Client: The target is an HMA domain-containing protein from a flowering plant: MADMQIVLSGRKIEAQYVEMKVPLYSYGCEKKIKKALLHLKGIHSVQVDYHQQKVTVWGICNREDVLAAVRKKRRAARF

The starting binder is an antibody Fv, numbered sequentially along each chain: VH: QVQLVQSGAEVKKPGSSVKVSCKASGYTLADYYLHWVRQAPGQGLEWIGWIYAKYGLIEYNEKFKGKATITADESTNTAYMELSSLRSEDTAVYYCARQKGDEFFAYWGQGTLVTVSS VL: DIQMTQSPSTLSASVGDRVTITCRSSQSLTDDDGDDDFEWYQQKPGKAPKLLIYKASNLNSGVPARFSGSGSGTEFTLTISSLQPDDFATYYCFQYYNSDLTFGQGTKVEVK

Folding the sequences together gives this model.
Amino acid sequence: MADMQIVLSGRKIEAQYVEMKVPLYSYGCEKKIKKALLHLKGIHSVQVDYHQQKVTVWGICNREDVLAAVRKKRRAARF
Amino acid sequence: QVQLVQSGAEVKKPGSSVKVSCKASGYTLADYYLHWVRQAPGQGLEWIGWIYAKYGLIEYNEKFKGKATITADESTNTAYMELSSLRSEDTAVYYCARQKGDEFFAYWGQGTLVTVSS
Amino acid sequence: DIQMTQSPSTLSASVGDRVTITCRSSQSLTDDDGDDDFEWYQQKPGKAPKLLIYKASNLNSGVPARFSGSGSGTEFTLTISSLQPDDFATYYCFQYYNSDLTFGQGTKVEVK
Repeated sequence: MADMQIVLSGRKIEAQYVEMKVPLYSYGCEKKIKKALLHLKGIHSVQVDYHQQKVTVWGICNREDVLAAVRKKRRAARF
Repeated sequence: QVQLVQSGAEVKKPGSSVKVSCKASGYTLADYYLHWVRQAPGQGLEWIGWIYAKYGLIEYNEKFKGKATITADESTNTAYMELSSLRSEDTAVYYCARQKGDEFFAYWGQGTLVTVSS
Repeated sequence: DIQMTQSPSTLSASVGDRVTITCRSSQSLTDDDGDDDFEWYQQKPGKAPKLLIYKASNLNSGVPARFSGSGSGTEFTLTISSLQPDDFATYYCFQYYNSDLTFGQGTKVEVK
């Protein structure tokens, strides 16, 4: 598969894994985070690890847009 | 058994600072959310913030940003909350509390009374 | 911000009474799993608060069966079916739906 970088509106969009530390307070957090991310185009998978407080996203995306979407639900989230 | 033991009561003058400690036993403090909650005399409960020390995650109630600083020392299994620029309205009992899954305040410290008076 | 408003602020009651306390949130607290991000706490003077009800309706371990929680979304109720002397206390609702964790202002249940 050729890796292709797509630039839209001055933002870098590429295939990547985005790893974030995310406050995952409760067992309901997984669906809440996944739903927030499904509104972004190009997201292929979302993995949530409660024990490590970690969310990993695979897709054709801008990493800053991914973090911003998560931060709407969990303000303290970060790379 | 899980236990949280806080430092003793403090009497402070306006403009000074105070650092309240919360020593955990029976578990590793860094592996759980630890919250700080206050209660002014005759008033309700107010959430100040939390720390998840293992992953360096901290959150503050916006009201307390710039007023409270939450830290933890994993080597002593102790959390701290520092209050700066103390005013009389900061007089309250301050609690630490550990989260247990969906039970946000499952284990409580005994509380620390901070009195700010001139 | 989510506002949490309890009613009444103070309630006078006698042993044996049925007591009902209401908490209203300014927006829905129902998460995407269908659970409510909502708890009830009890506090006696000079003591730390104690969890009574989690996820709006689940009784915490060691809490007497006379306590129950009901409601969903924006309106929640704590009920004490037959008030006991140990139940004179202040009750707080609590939400964790968003990052600004918030208690209600409290409801004091006092002897009539």

Consultant: Every structure and binding outcome here comes from computation rather than experiment.

Client: What outcome would you anticipate for binding from the light-chain edit L:Asn98→Asp?

Consultant: A large predicted improvement, so this mutant becomes the parent, the design that edits build on. With H: and L: marking the binder's chains and target residues left unprefixed, L:Asn98 only grazes Tyr25, and the aspartate makes no lasting contact. H:Gln99 loses its hydrogen bond to the Tyr25 backbone, and L:Asp33 stops resting against Lys31. These contacts don't explain the gain, though negative charge here may suit a target surface rich in lysine and arginine.

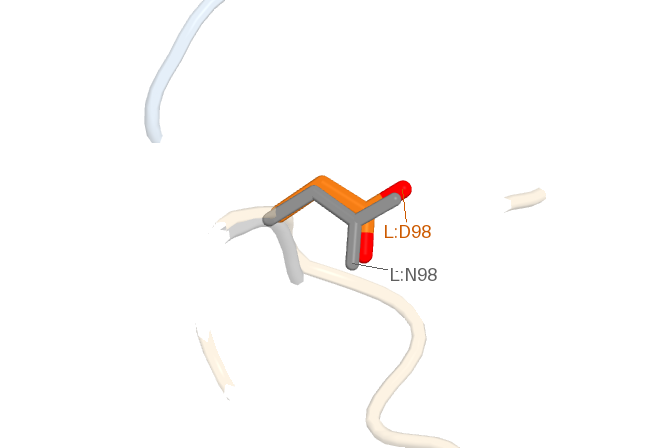
The L:Asn98→Asp site, with the old side chain gray and the new one orange; target residues, blue in close-ups, are too distant to appear. Here and below, any dashes link polar atoms that lie close in one sampled model; only those that persist from model to model count as bonds in the text.

Client: My colleague thinks L:Asp100→Asn binds more poorly than the parent. Is that true?

Consultant: Yes, it is predicted to bind far more poorly. L:Asp100, in CDR-L3, forms a salt bridge with Arg75 in a target loop. Asparagine is similar in size but neutral, which suggests that the charge matters. The mutant cannot be placed reliably on the target, so its contacts are unknown.

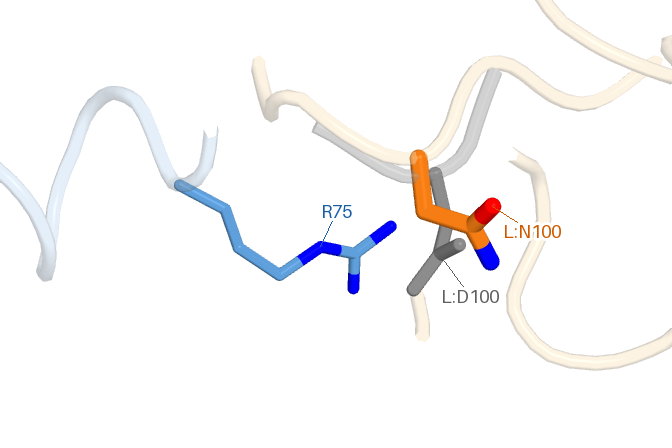
L:Asp100→Asn beside Arg75, with the mutant laid onto the parent's pose.

Client: How would H:Tyr55→Ser change engagement with the target?

Consultant: It weakens the modelled engagement. This CDR-H2 tyrosine lies against Lys21, Gln52 and Gln53 and hydrogen-bonds to the His51 backbone. Serine bonds to the Gln52 backbone and, through its own backbone, to Arg78, while H:Tyr52 and H:Lys54 pick up bonds to His51. Those polar links apparently cannot replace the ring's broad packing surface.

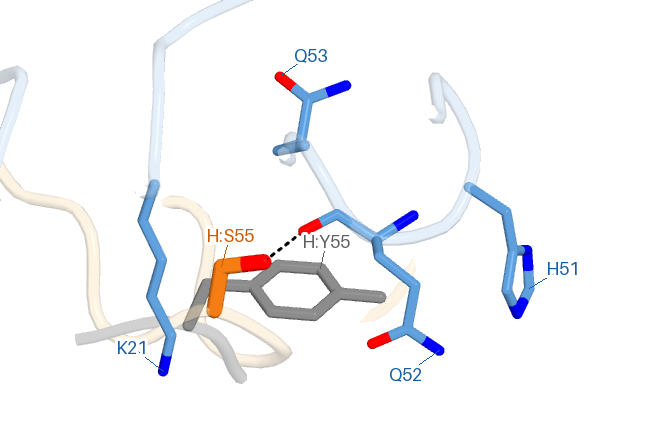
H:Tyr55→Ser with Lys21, His51, Gln52 and Gln53.

Client: Does binding survive H:Phe104→Leu intact?

Consultant: No, predicted binding weakens sharply. H:Phe104 reaches from CDR-H3 to Tyr25, a loop residue of the target. Leucine is hydrophobic too, but holds no stable contact, and L:Asp32 loses its packing against Lys31 and Lys32. H:Trp50 gains contact with Tyr25, yet the reach and flat face of phenylalanine seem hard to replace.

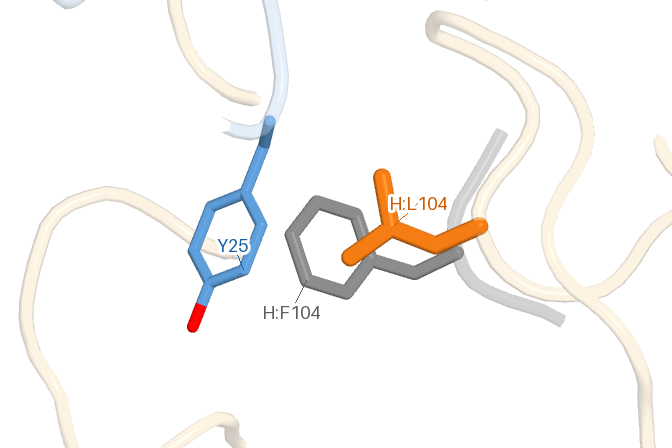
H:Phe104→Leu next to Tyr25.

Client: Does H:Tyr33→Met favour binding or disfavour it?

Consultant: It disfavours binding in the predictions. H:Tyr33, in CDR-H1, does two jobs: it nestles against Pro23, Tyr25 and Gln53, and it hydrogen-bonds to Gln53 and the Leu24 backbone. Methionine, with neither ring nor hydroxyl, keeps only the Tyr25 contact, which probably accounts for the decline.

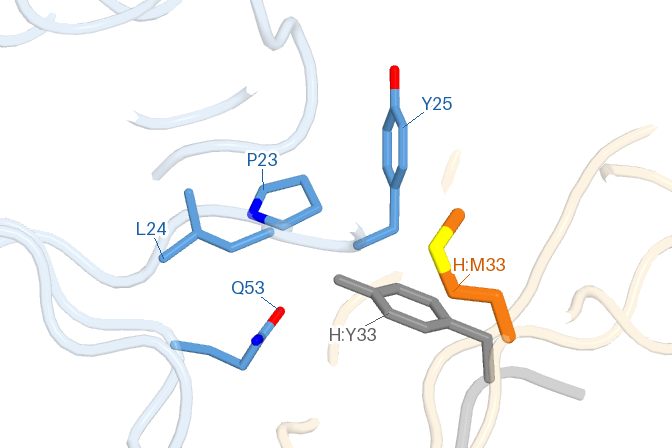
H:Tyr33→Met among Pro23, Leu24, Tyr25 and Gln53.

Client: What would you anticipate from H:Tyr33→Leu + H:Leu57→Thr?

Consultant: A steep decline in computed binding. Leucine cannot supply the side-chain hydrogen bonds of H:Tyr33, and threonine offers less hydrophobic surface where H:Leu57, in CDR-H2, meets Lys21 and Pro23. Either could hurt, but the mutant has no dependable pose, and the two effects cannot be separated.

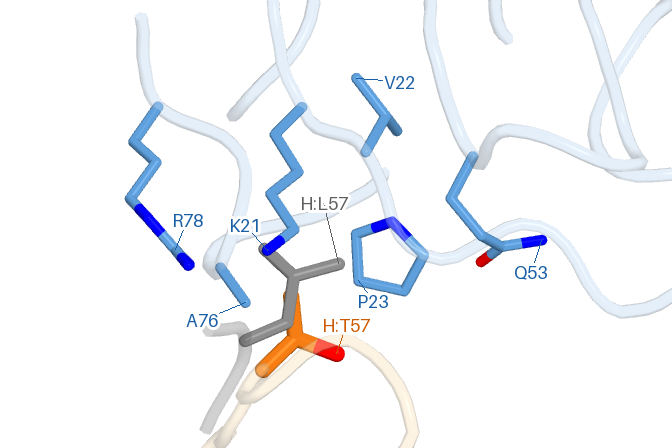
The H:Leu57→Thr edit with Lys21, Val22, Pro23, Gln53, Ala76 and Arg78.

Client: Is my colleague right that L:Asp100→Trp binds less well than the parent?

Consultant: Yes, the prediction is much worse. Tryptophan leans against Arg75 but cannot form the aspartate's salt bridge, and H:Glu59 and H:Glu62 both stop packing against that arginine. Together with the asparagine result, this suggests that the position needs negative charge more than contact area.

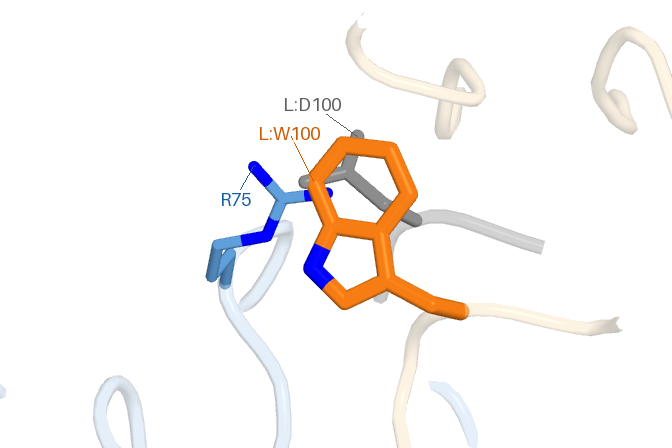
L:Asp100→Trp beside Arg75.

Client: What would L:Ser99→Phe do to engagement?

Consultant: It is expected to weaken it greatly. L:Ser99, in CDR-L3, sits against Arg75 and hydrogen-bonds to its backbone. Phenylalanine keeps the packing but loses the bond, while H:Glu59 comes away from Ala76 and L:Asp32 from Lys32. A small polar side chain seems a better fit so close to the target's main chain.

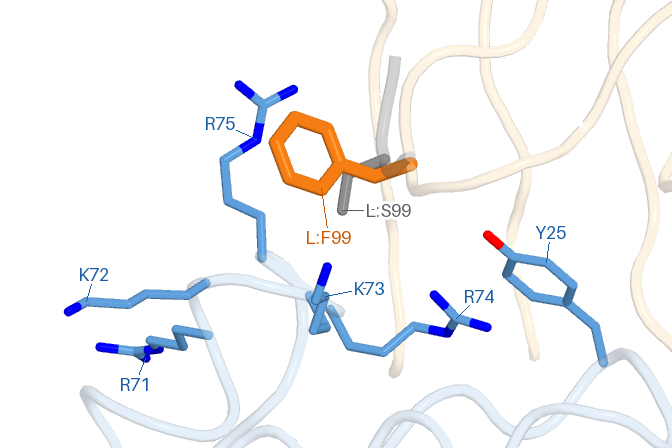
L:Ser99→Phe with Tyr25 and the stretch from Arg71 to Arg75.

Client: Does binding come through L:Ser99→Asn + L:Asp100→Asn intact?

Consultant: No, modelled binding falls a long way. L:Asn99 preserves the serine's contacts with Arg75 and adds a hydrogen bond to the Lys73 backbone, but L:Asn100 merely brushes Arg75, with the salt bridge gone. L:Asp100→Asn is very damaging alone and could be enough to explain this, so the worth of L:Asn99 remains unknown.

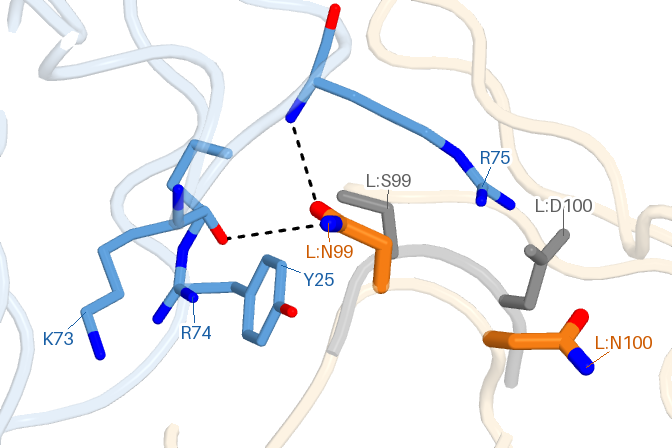
L:Ser99→Asn + L:Asp100→Asn with Tyr25, Lys73, Arg74 and Arg75.

Client: Is H:Trp50→Met favourable or unfavourable for binding?

Consultant: Strongly unfavourable, by prediction. In the parent, this CDR-H2 tryptophan spans Pro23 and Ala76 and hydrogen-bonds to Tyr25. Methionine touches only Tyr25, and new contacts from H:Leu57 to Val22 and Gln53 do not make up the difference. The wide, rigid indole probably matters because it bridges two separate target loops.

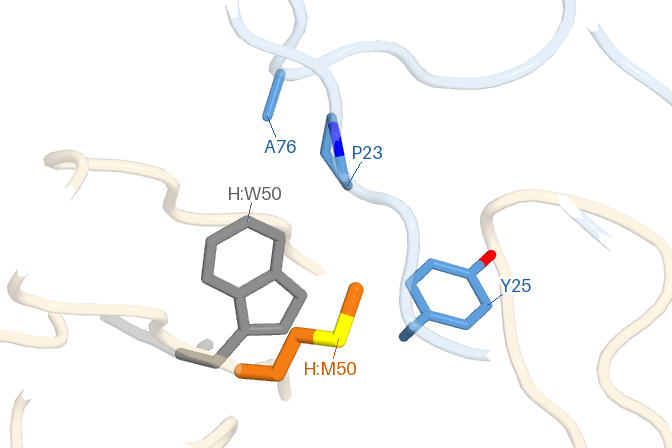
H:Trp50→Met with Pro23, Tyr25 and Ala76.

Client: What outcome would you expect from H:Tyr52→Asp + L:Ser99→Trp?

Consultant: A large drop in predicted binding. The first edit removes a CDR-H2 ring that rests on Gln53, and the second puts a bulky ring where serine bonds to the Arg75 backbone. That recalls L:Ser99→Phe, but no reliable bound structure emerges, and neither edit can be singled out.

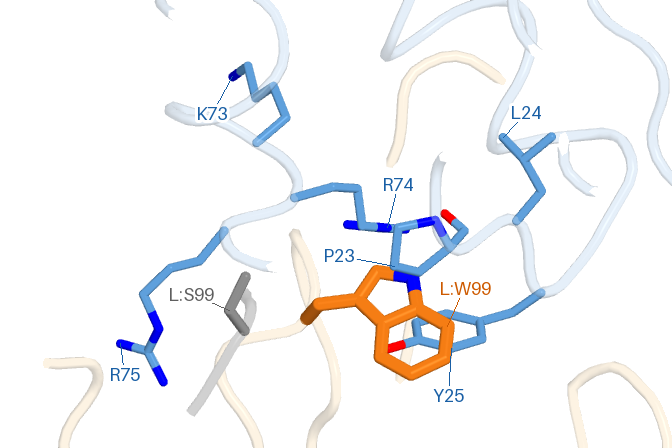
The L:Ser99→Trp edit laid onto the parent's pose, near Pro23 to Tyr25 and Lys73 to Arg75.

Client: My colleague expects H:Tyr55→Phe to bind more poorly than the parent. Do you agree?

Consultant: No, it is predicted to bind more strongly, and it becomes the parent. Phenylalanine retains the packing against Lys21, Gln52 and Gln53. The hydrogen bond to the His51 backbone disappears, and the residue's own backbone now bonds to Arg78. Set beside the serine mutant, this suggests that the ring is the useful part and the hydroxyl is dispensable.

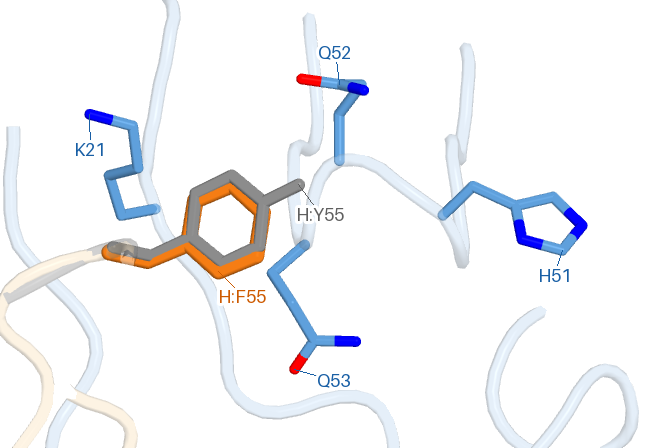
H:Tyr55→Phe with Lys21, His51, Gln52 and Gln53.

Client: How would H:Phe104→Tyr + L:Asp100→Arg alter engagement?

Consultant: Computed engagement weakens severely. The ring facing Tyr25 acquires a hydroxyl, and the acidic partner of Arg75 turns positive. Charge repulsion is a plausible cause, given the other edits at L:Asp100. The mutant's placement is too uncertain to confirm that, and the hydroxyl's own effect is unresolved.

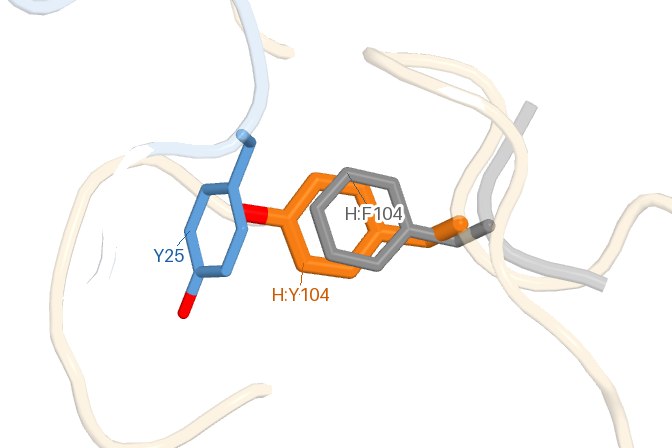
The H:Phe104→Tyr edit beside Tyr25, laid onto the parent's pose.

Client: Does binding hold up under H:Gly56→Trp + H:Leu57→Trp?

Consultant: No, it is predicted to be far weaker. H:Trp57 extends the leucine's contacts with Lys21 and Pro23 to Val22, Gln53 and Arg78. However, H:Trp56 hardly reaches Arg78, to which the glycine's backbone is hydrogen-bonded in the parent. H:Tyr33 also loses its bond to Leu24, and H:Glu62 its salt bridge with Arg75. The added bulk in CDR-H2 may push these polar partners out of alignment.

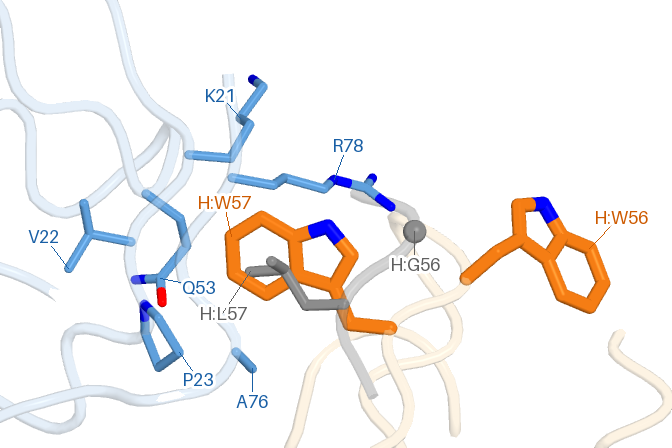
H:Gly56→Trp + H:Leu57→Trp with Lys21, Val22, Pro23, Gln53, Ala76 and Arg78.

Client: Does L:Tyr96→Ile favour binding or work against it?

Consultant: It works heavily against it in the predictions. This CDR-L3 tyrosine only skims Tyr25, whereas isoleucine packs against it, and no other contact changes. The contacts don't explain the loss. The tyrosine might help to shape the binder's own loops, but that is conjecture.

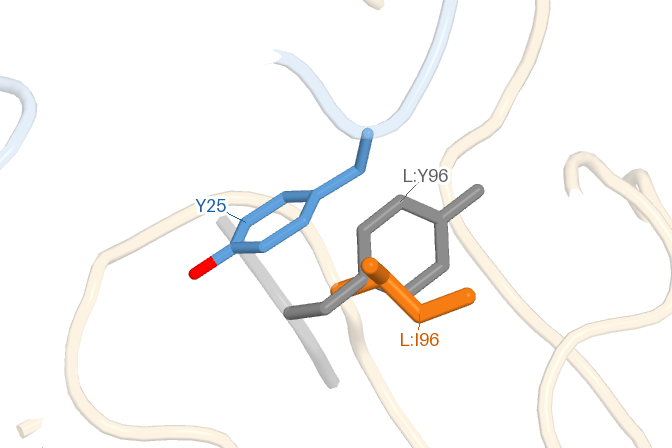
L:Tyr96→Ile next to Tyr25.

Client: What would you anticipate for H:Glu59→Asp + H:Glu103→Arg?

Consultant: An improvement in predicted binding, and both edits pass into the parent. The shorter H:Asp59, in CDR-H2, keeps the salt bridge with Arg75 and the packing against Arg75 and Ala76. Position H:103, in CDR-H3, has no persistent target contact before or after. L:Tyr96 settles against Tyr25, and the L:Ser99 backbone gains a bond to Arg75. That arginine loses its salt bridge with H:Glu62, but is also rid of the nearby positive charge of H:Lys65. It may be better seated overall, though neither edit can take the credit alone.

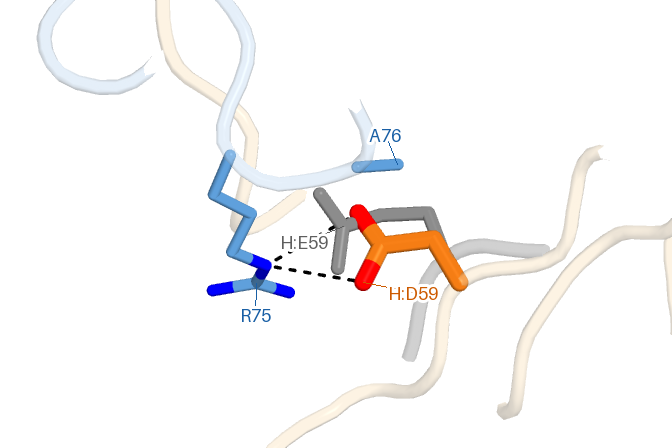
The H:Glu59→Asp edit with Arg75 and Ala76.

Client: Is it true, as my colleague suspects, that H:Tyr33→Trp + H:Phe55→Met binds worse than this parent?

Consultant: Yes, far worse as modelled. H:Trp33 covers Pro23, Leu24, Tyr25 and Gln53 but lacks the tyrosine's hydrogen bonds. H:Met55 still meets Gln52 and Gln53, while its backbone bond switches from Arg78 to Lys21. Earlier mutants point to both the lost hydrogen bonds and the lost ring as possible costs, in unknown shares.

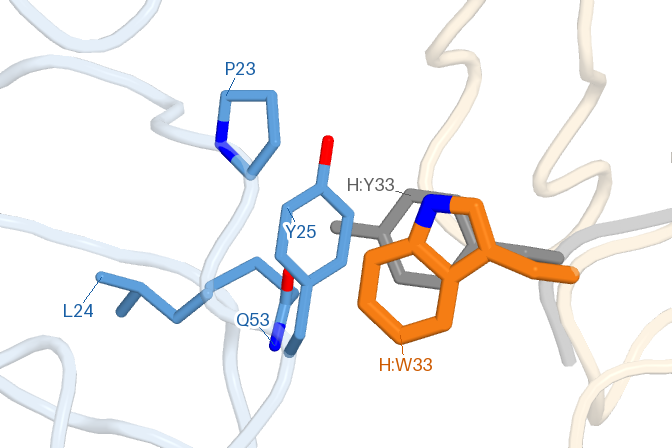
The H:Tyr33→Trp edit among Pro23, Leu24, Tyr25 and Gln53.

Client: How would H:Phe104→Thr change engagement?

Consultant: It greatly weakens predicted engagement. The small, polar threonine gives up the packing against Tyr25 and finds no steady replacement. Nearby, H:Asp102 loses its hydrogen bond to Ser26. Salt bridges appear from H:Glu62 to Arg75 and from L:Asp33 to Lys31, but as with leucine, the missing aromatic contact seems to outweigh gains elsewhere.

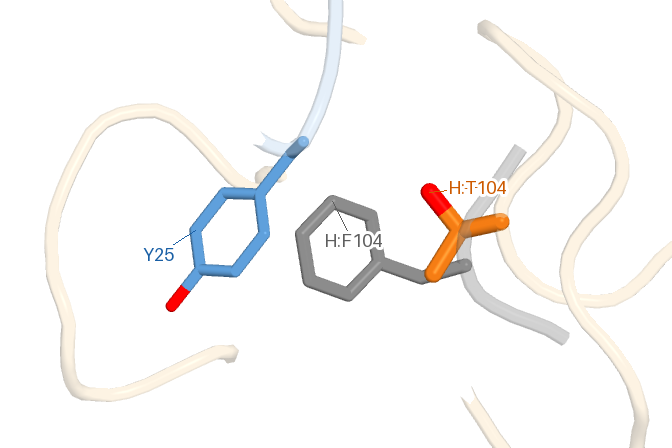
H:Phe104→Thr next to Tyr25.

Client: Which design comes out best overall?

Consultant: The one carrying L:Asn98→Asp + H:Tyr55→Phe + H:Glu59→Asp + H:Glu103→Arg. It is predicted to bind far better than the starting design, and its interface is modelled with confidence.

Its sequence is: VH: QVQLVQSGAEVKKPGSSVKVSCKASGYTLADYYLHWVRQAPGQGLEWIGWIYAKFGLIDYNEKFKGKATITADESTNTAYMELSSLRSEDTAVYYCARQKGDRFFAYWGQGTLVTVSS VL: DIQMTQSPSTLSASVGDRVTITCRSSQSLTDDDGDDDFEWYQQKPGKAPKLLIYKASNLNSGVPARFSGSGSGTEFTLTISSLQPDDFATYYCFQYYDSDLTFGQGTKVEVK

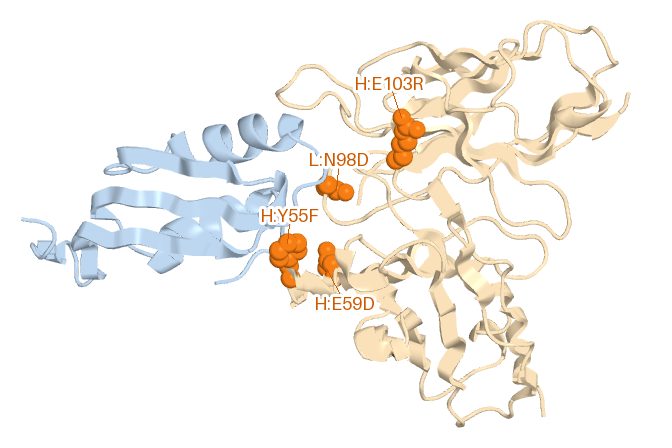
The whole final complex, with the target pale blue, the binder pale orange and the side chains that differ from the start as orange spheres.

Client: So what does this target want from a binder?

Consultant: The predictions favour aromatic side chains around the loop from Pro23 to Tyr25 and the neighbouring Gln52 and Gln53. That means tyrosine at H:33 for both packing and hydrogen bonds, tryptophan at H:50 to span Pro23 and Ala76, and phenylalanine at H:104 against Tyr25. At H:55, phenylalanine does better than tyrosine.

They also favour acidic and small polar residues around Arg75: aspartate at L:100, an acid at H:59 and serine at L:99. Aspartate at L:98 helps without steady contact, and tyrosine at L:96 is worth keeping. The CDR-L1 aspartates meet Lys31, Lys32 and Lys35 on a target helix, although no mutant tests them directly.

On these predictions, avoid removing the charge at L:100, putting a large ring at L:99, crowding H:56 and H:57 with tryptophans together, or trading the interface aromatics for non-aromatic side chains. Extra contacts repeatedly fail to compensate when a well-placed ring, hydrogen bond or salt bridge is lost.